# Fitting a helical minibinder to a charged protein surface

How can a binder grip a surface where a few hydrophobic side chains lie among many polar ones? At this site, a valine, phenylalanines and a tyrosine sit beside glutamates, glutamines, a lysine and an arginine. Covering nonpolar atoms is generally favorable, but taking water away from a polar group has a cost unless a new partner replaces it.

The target is an FeS cluster biogenesis domain-containing protein from Paenibacillus, and the binder is a 65-residue miniprotein that meets it with two helices. All structures and outcomes here are computed rather than measured, so real binding may differ.

Target sequence: MRIEVRDAAERAIINRLGGSGFTLKLVYDSEGCGCAVSGVPQIWVIDPIEPSADNPAAALSPVLILYEKRQEVFFEEQMRLDYDTEKKAFQLKSDQQIYNAGITLLDKRSAAGERR

Starting binder: SEEKERYRKWFAEAKELFEREARRLRRMIFKYRHDRRMRRFYAHKLRLLKRRFRQLRREFLRAVQ

Structure prediction before any mutation:
Amino acid sequence: MRIEVRDAAERAIINRLGGSGFTLKLVYDSEGCGCAVSGVPQIWVIDPIEPSADNPAAALSPVLILYEKRQEVFFEEQMRLDYDTEKKAFQLKSDQQIYNAGITLLDKRSAAGERR
Amino acid sequence: SEEKERYRKWFAEAKELFEREARRLRRMIFKYRHDRRMRRFYAHKLRLLKRRFRQLRREFLRAVQ
């Protein structure tokens, strides 16, 4: 499973988070977190960790994006992460569908870094 | 082996997640049965989910043999 990070998304991530001190994680949110629609993917910002068998990498460059191996069924083999400058939101999509056009990065880093 | 057992665990979890999502998508297809646009939207998602699960099942069977 691979995610191409488009240039606009790369710039938006770096502008918000800097060049280091984080790992991104693609998560399938079955609860929707108060949204009307469940089963919408989200992107978490977490403390830096290495890829593993349970959390392999969907992208190594320009930023590290991990996913849970058990959630691979929700995602196609080839996807793109883009950024809509007008809506100020990330978009996860493939040639076949749009997974989520309104992604905001959810910062889940430790309490010391969570609100920064 | 330990690697094959790890694959079995991942596939069992993936199968449960697949079945749950397929049920949700079928409910949405029924909910919008009189709205052609929305019904087609959820039917397309279900087709892609099923295709992906078949791909993962093939990979799993290859990995544990």

Each mutant is made from, and compared with, the parent sequence, meaning the best design so far. Substitutions always refer to the binder.

## 1. A14E+Q55Y

With A14E+Q55Y, predicted affinity falls sharply. In the parent sequence, Ala14 on helix 1 grazes target Arg70 and Val73, while Gln55 on helix 2 just reaches target Glu77. The mutant cannot be placed reliably on the target. A charged glutamate may fit poorly beside the valine, but either substitution could be responsible.

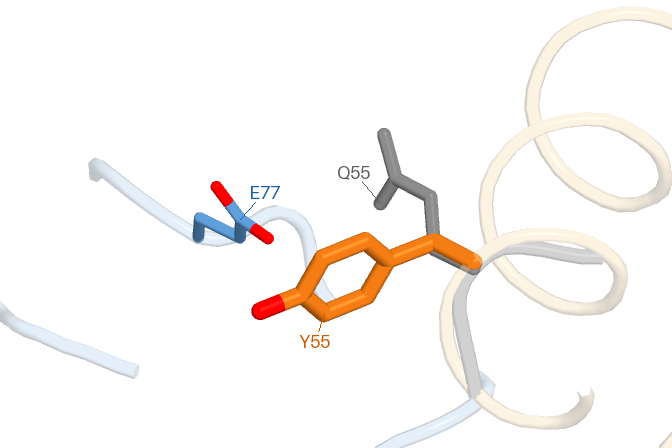
Q55Y is laid onto the parent's pose near target Glu77, with the old side chain gray, the new one orange and the target residue blue. Here and below, any dashes link polar atoms that lie close in one sampled model; the discussion ignores those that don't recur across predictions.

## 2. R24Y+L48F+R52Y+Q55L

R24Y+L48F+R52Y+Q55L is far inferior by the score. Binder Arg52 originally forms salt bridges with target Glu72 and Glu77 and a hydrogen bond to the Phe75 backbone. Binder Leu48 rests against target Gln96 and Gln97, and binder Arg24 against target Ser38. No dependable pose emerges for the mutant. Tyrosine cannot replace the positive charge at position 52, a plausible cause among several.

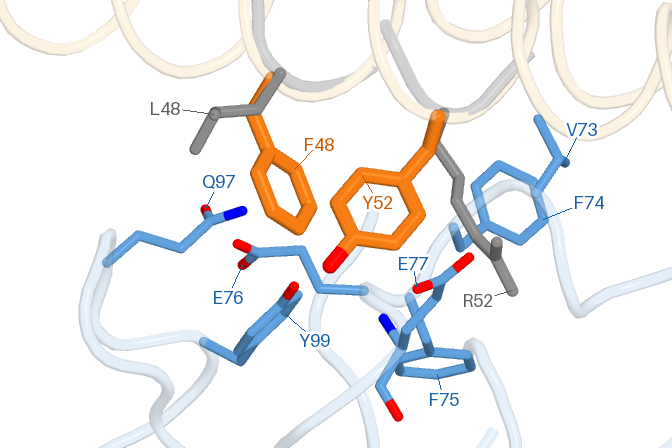
R52Y and L48F are overlaid on the parent's pose, with target Val73 through Glu77, Gln97 and Tyr99.

## 3. L48H

L48H alone makes predicted affinity fall steeply. Leu48 on helix 2 lies against target Gln96 and Gln97, whereas histidine keeps only the Gln97 contact. Glutamine has a nonpolar stem beneath its polar tip, and leucine probably covers such a surface better than a flat, polar ring does.

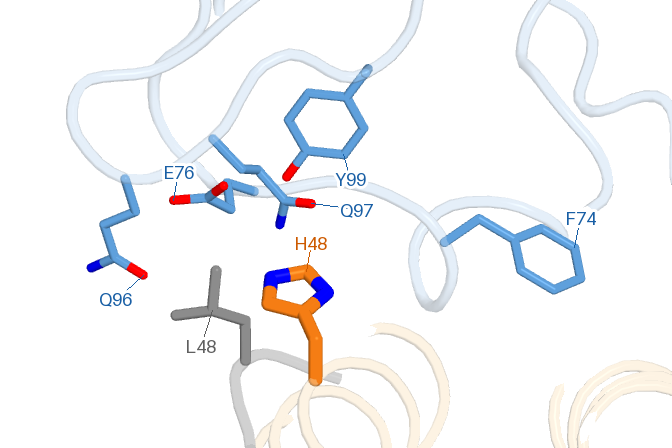
L48H is shown with target Phe74, Glu76, Gln96, Gln97 and Tyr99.

## 4. A14S+M28K+R52K+E59R

For A14S+M28K+R52K+E59R, predicted affinity rises, and this mutant becomes the parent sequence. Binder Glu59 sits close to the like charges of target Glu72 and Glu77. Arg59 instead forms a salt bridge with Glu72, although it lies near the positive target Lys69. Binder Lys52 retains the bonds to target Glu77 and the Phe75 backbone but loses the Glu72 bridge in this model.

Binder Ser14 touches the target as lightly as alanine does, and position 28 has no stable contact. Elsewhere, binder Trp10 trades its target Ala53 contact and Asp54 hydrogen bond for a bond to the Lys69 backbone, and binder Lys45 gains one to the target Ile98 backbone. Charge reversal at 59 is an appealing explanation, but it is not tested alone.

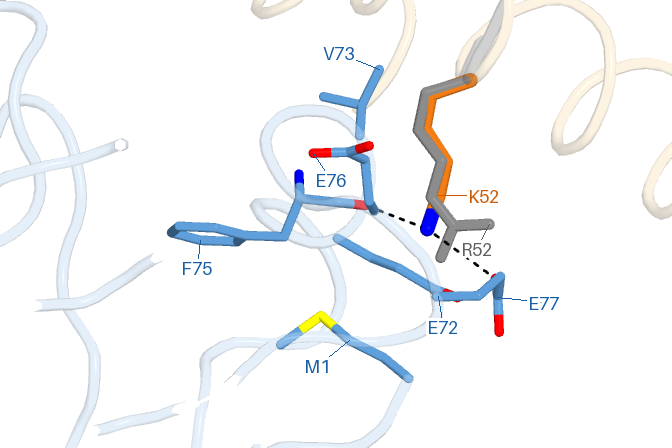
R52K is shown with target Glu72, Val73, Phe75, Glu76 and Glu77.

## 5. F18T+R51H

F18T+R51H proves inferior by the score. Phe18 on helix 1 presses against target Val73, which the smaller threonine hardly reaches, and position 51 loses a glancing contact with target Gln96. Binder Leu49 also slips off target Val73, binder Lys52 stops packing against target Phe75, and the bond to target Ile98 disappears. This pair alone cannot show which substitution matters.

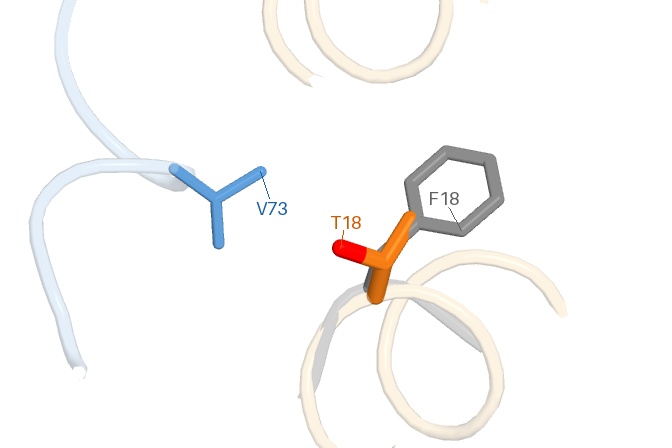
F18T is shown beside target Val73.

## 6. F18T

With F18T by itself, predicted affinity again falls, so the loss does not require R51H. Binder Thr18 only skims target Val73, and binder Leu49 and Lys45 again lose their contacts with target Val73 and Ile98, respectively. The phenyl ring seems both to cover the valine and to support the neighboring helix.

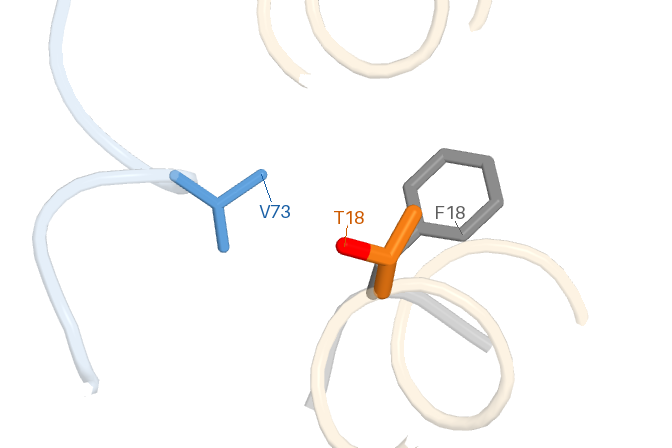
The single substitution F18T is shown with target Val73.

## 7. E13K+K45E+L56F+R59K

Predicted affinity falls heavily with E13K+K45E+L56F+R59K. In the parent sequence, Lys45 donates hydrogen bonds to target Gln97 and the Ile98 backbone, which a charged glutamate cannot do. Binder Glu13 lies against target Arg70, where lysine could be repelled, and binder Leu56 meets target Glu72 and Val73, where phenylalanine could be crowded. With no trustworthy pose for the mutant, these remain possibilities.

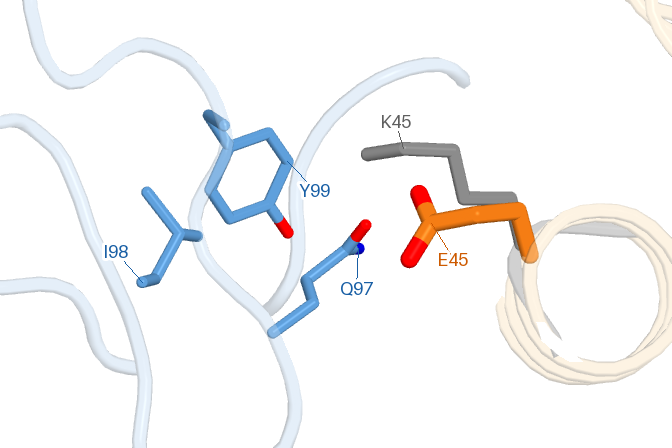
K45E is laid onto the parent's pose beside target Gln97, Ile98 and Tyr99.

## 8. H44R+K52R

H44R+K52R leaves predicted affinity about level, and the parent sequence stays. Binder Arg44 keeps histidine's hydrogen bond to the target Gln96 backbone and adds one to its side chain. Binder Arg52 bridges target Glu72 as well as Glu77, while binder Lys45 loses its bond to target Ile98. Additional polar contacts need not bring a net gain, perhaps because they replace bonds to water.

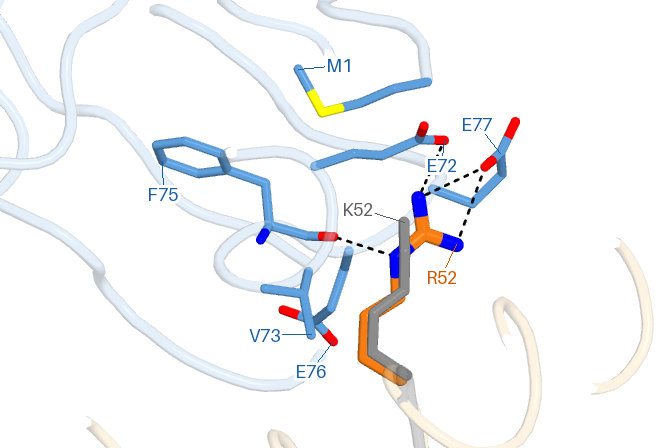
K52R is shown among target Glu72, Val73, Phe75, Glu76 and Glu77.

## 9. Y7E+L56I

Y7E+L56I is superior by the score, and both substitutions are carried forward. Position 7 has no lasting target contact before or after, and binder Ile56 meets target Glu72 and Val73 just as leucine does. Binder Trp10 regains its packing against target Ala53 and Asp54 and its hydrogen bond to Asp54, while the bonds to the target Lys69 and Ile98 backbones disappear. A better seated tryptophan may contribute, though neither substitution can be credited separately.

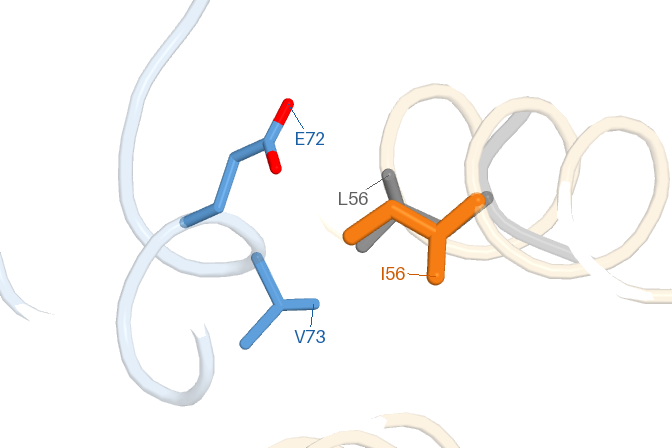
L56I is shown against target Glu72 and Val73.

## 10. R24E

Under R24E, predicted affinity falls. Arg24 on helix 1 brushes target Tyr28, Ser38 and Gly39, whereas glutamate settles against target Val37. A carboxylate may be poorly suited to that nonpolar neighbor, or to a generally acidic site, but the contacts give no firm explanation.

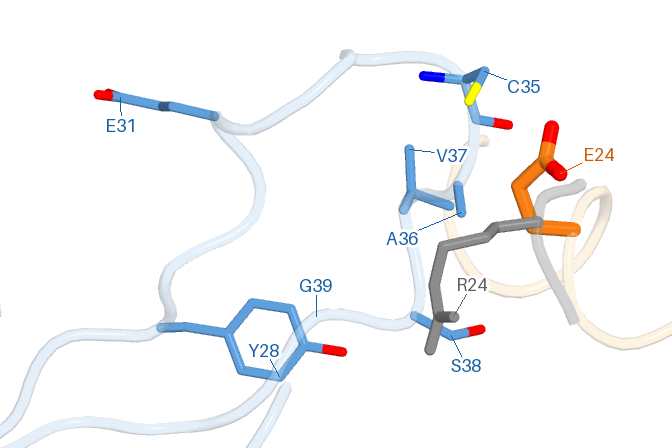
R24E is shown with target Tyr28, Glu31, Val37, Ser38 and Gly39.

## 11. R57K

R57K is about equal to the parent sequence by the score and is not kept. Neither side chain at this helix 2 position holds a target contact. Exchanging one positive residue for another there presumably changes little that the target can sense.

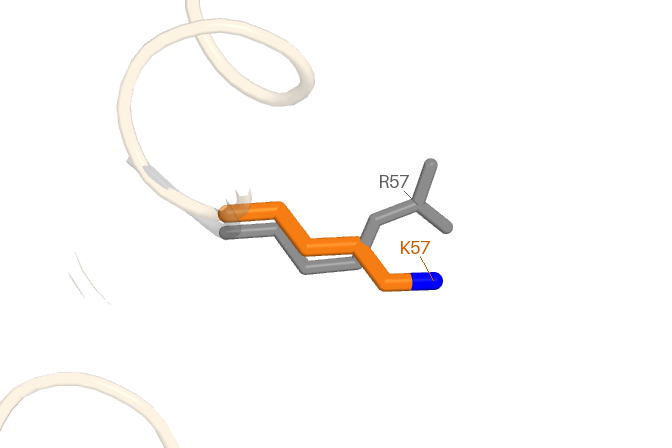
R57K is shown with no target residue close enough to draw.

## 12. L17K+R20Y+H44R+K52A

L17K+R20Y+H44R+K52A brings a large fall in predicted affinity. Binder Leu17 normally nestles against target Arg70, Gln71 and Phe74, and binder Arg20 grazes target Ser30. In the current parent, Lys52 bridges target Glu72 and Glu77 and bonds to the Glu72 and Phe75 backbones. The mutant has no reliable placement. Adding charge at 17 and removing it at 52 are likelier causes than H44R, which is tolerated in mutant 8.

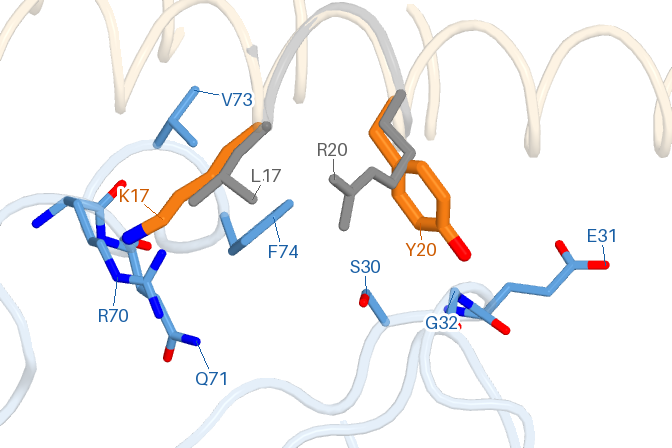
L17K and R20Y are overlaid on the parent's pose near target Ser30, Glu31, Arg70, Gln71 and Phe74.

## 13. M38K

With M38K, predicted affinity rises, giving a new parent sequence. Neither methionine nor lysine at this helix 2 position makes a persistent target contact, so the contacts do not explain the gain. Lysine might suit a solvent-facing position or complement the site's negative charge from a distance.

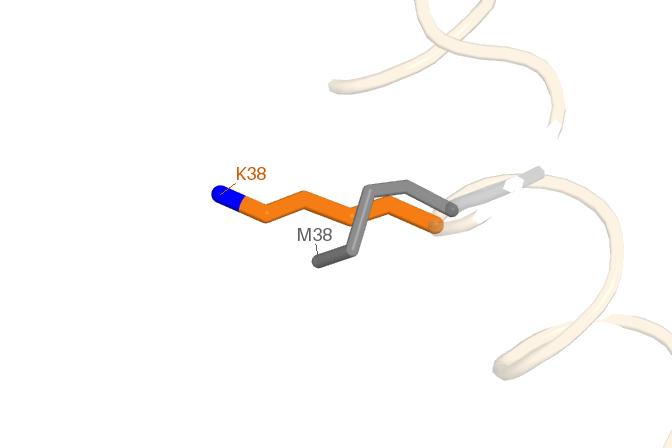
M38K is shown without target residues, as none lies near enough.

## 14. E21M+K52A+F53D+I56V

By the score, E21M+K52A+F53D+I56V is greatly inferior. Methionine cannot reproduce the hydrogen bond from binder Glu21 to target Tyr28, and alanine cannot make the salt bridges of binder Lys52. Binder Phe53 and Ile56 both cover target Val73, and here one becomes charged and the other smaller. The mutant's pose is uncertain, and several losses may add together.

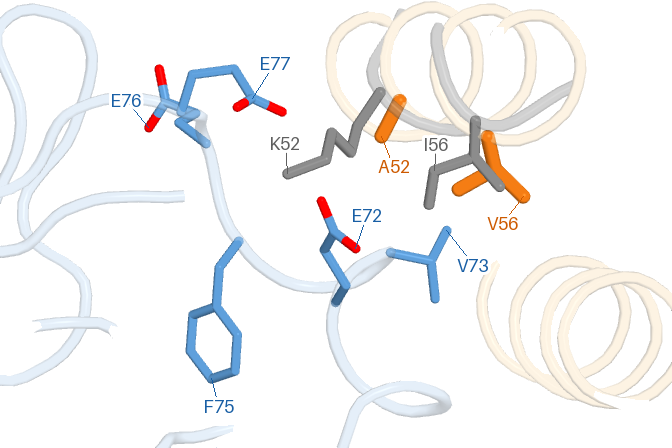
K52A and I56V are laid onto the parent's pose with target Glu72, Val73, Phe75, Glu76 and Glu77.

## 15. K45S+R51K+K52A+R59A

K45S+R51K+K52A+R59A makes predicted affinity fall sharply. The binder adopts a different pose, with Ser45 against target Pro62, Lys51 paired with target Glu50, Ala52 against target Leu60, and Ala59 without a stable partner. The parent's links from these positions to target Gln97, Glu72 and Glu77 are gone, suggesting that the positive side chains of helix 2 together help position the binder.

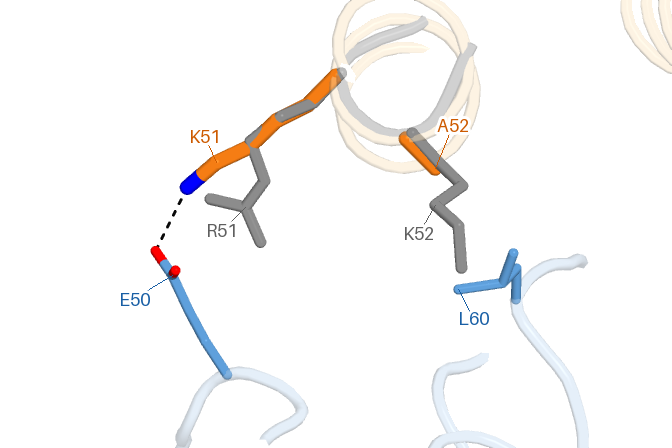
K52A and R51K are shown near target Glu50 and Leu60, with the old binder laid onto the new pose.

## 16. E13V+K45Q

E13V+K45Q comes out far inferior by the score. Binder Val13 still contacts target Arg70, but Gln45 only brushes target Gln97, without lysine's hydrogen bond. Binder Leu17 also loses target Arg70 and Gln71, and binder Ile56 loses target Glu72. Both helices appear to loosen, and either substitution could start that change.

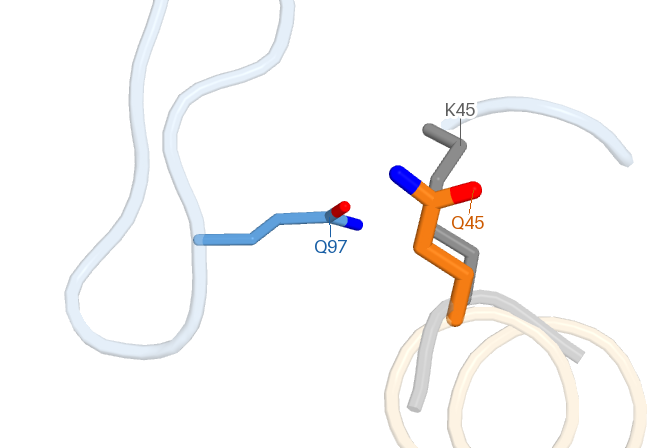
K45Q is shown beside target Gln97.

## 17. K52H

Predicted affinity falls with K52H. Binder Lys52 bridges target Glu72 and Glu77, whereas histidine makes neither salt bridge, instead bonding to the target Val73 backbone and resting against Phe75 and Glu76. Since both lysine and arginine serve here, the position probably favors a reach and positive charge that the shorter, mostly neutral histidine lacks.

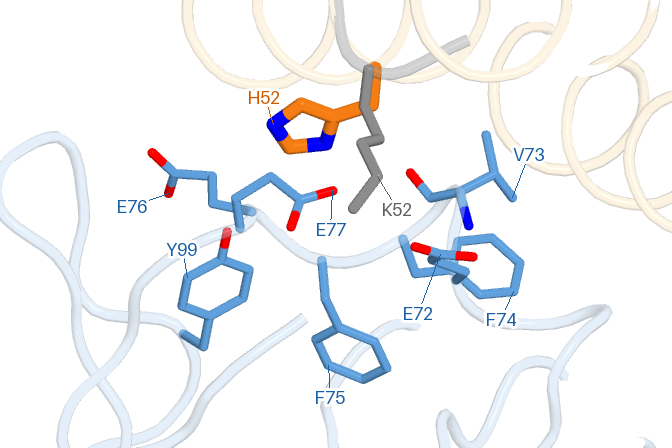
K52H is shown with target Glu72 through Glu77 and Tyr99.

## What the target asks of a binder

The best design is mutant 13, which carries Y7E+A14S+M28K+M38K+R52K+L56I+E59R relative to the start. Its predicted affinity is far higher than the starting binder's, and its interface is modelled with confidence.

Final binder: SEEKERERKWFAESKELFEREARRLRRKIFKYRHDRRKRRFYAHKLRLLKRKFRQIRRRFLRAVQ

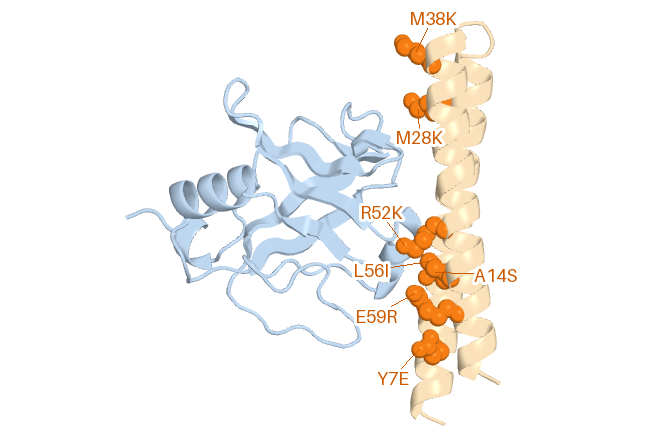
The final complex is shown with the target pale blue, the binder pale orange and the side chains that differ from the start as orange spheres.

The predictions favor a hydrophobic cover over target Val73 and Phe74, supplied by binder Leu17, Phe18, Leu49, Phe53 and Ile56. Beside it, binder Leu48 lies across target Gln96 and Gln97. Single substitutions support phenylalanine over threonine at 18 and leucine over histidine at 48, while the case for the others rests on contacts and combined substitutions.

Around that center, they favor long, positive side chains on helix 2: lysine or arginine at 52 for target Glu72 and Glu77, Arg59 for target Glu72, and Lys45 as a hydrogen bond donor to target Gln97. Position 44 offers another donor to the target Gln96 backbone. Helix 1 completes the modelled interface, with Trp10 at target Ala53, Asp54 and Lys69, Glu13 at target Arg70, Arg20 paired with target Glu31, and Glu21 bonded to target Tyr28. Positions without direct contacts can matter too, as the preference for lysine at 38 shows.

The predictions disfavor small or polar replacements in the hydrophobic cover, glutamate at 24, and removal of the positive charges that face the target's glutamates.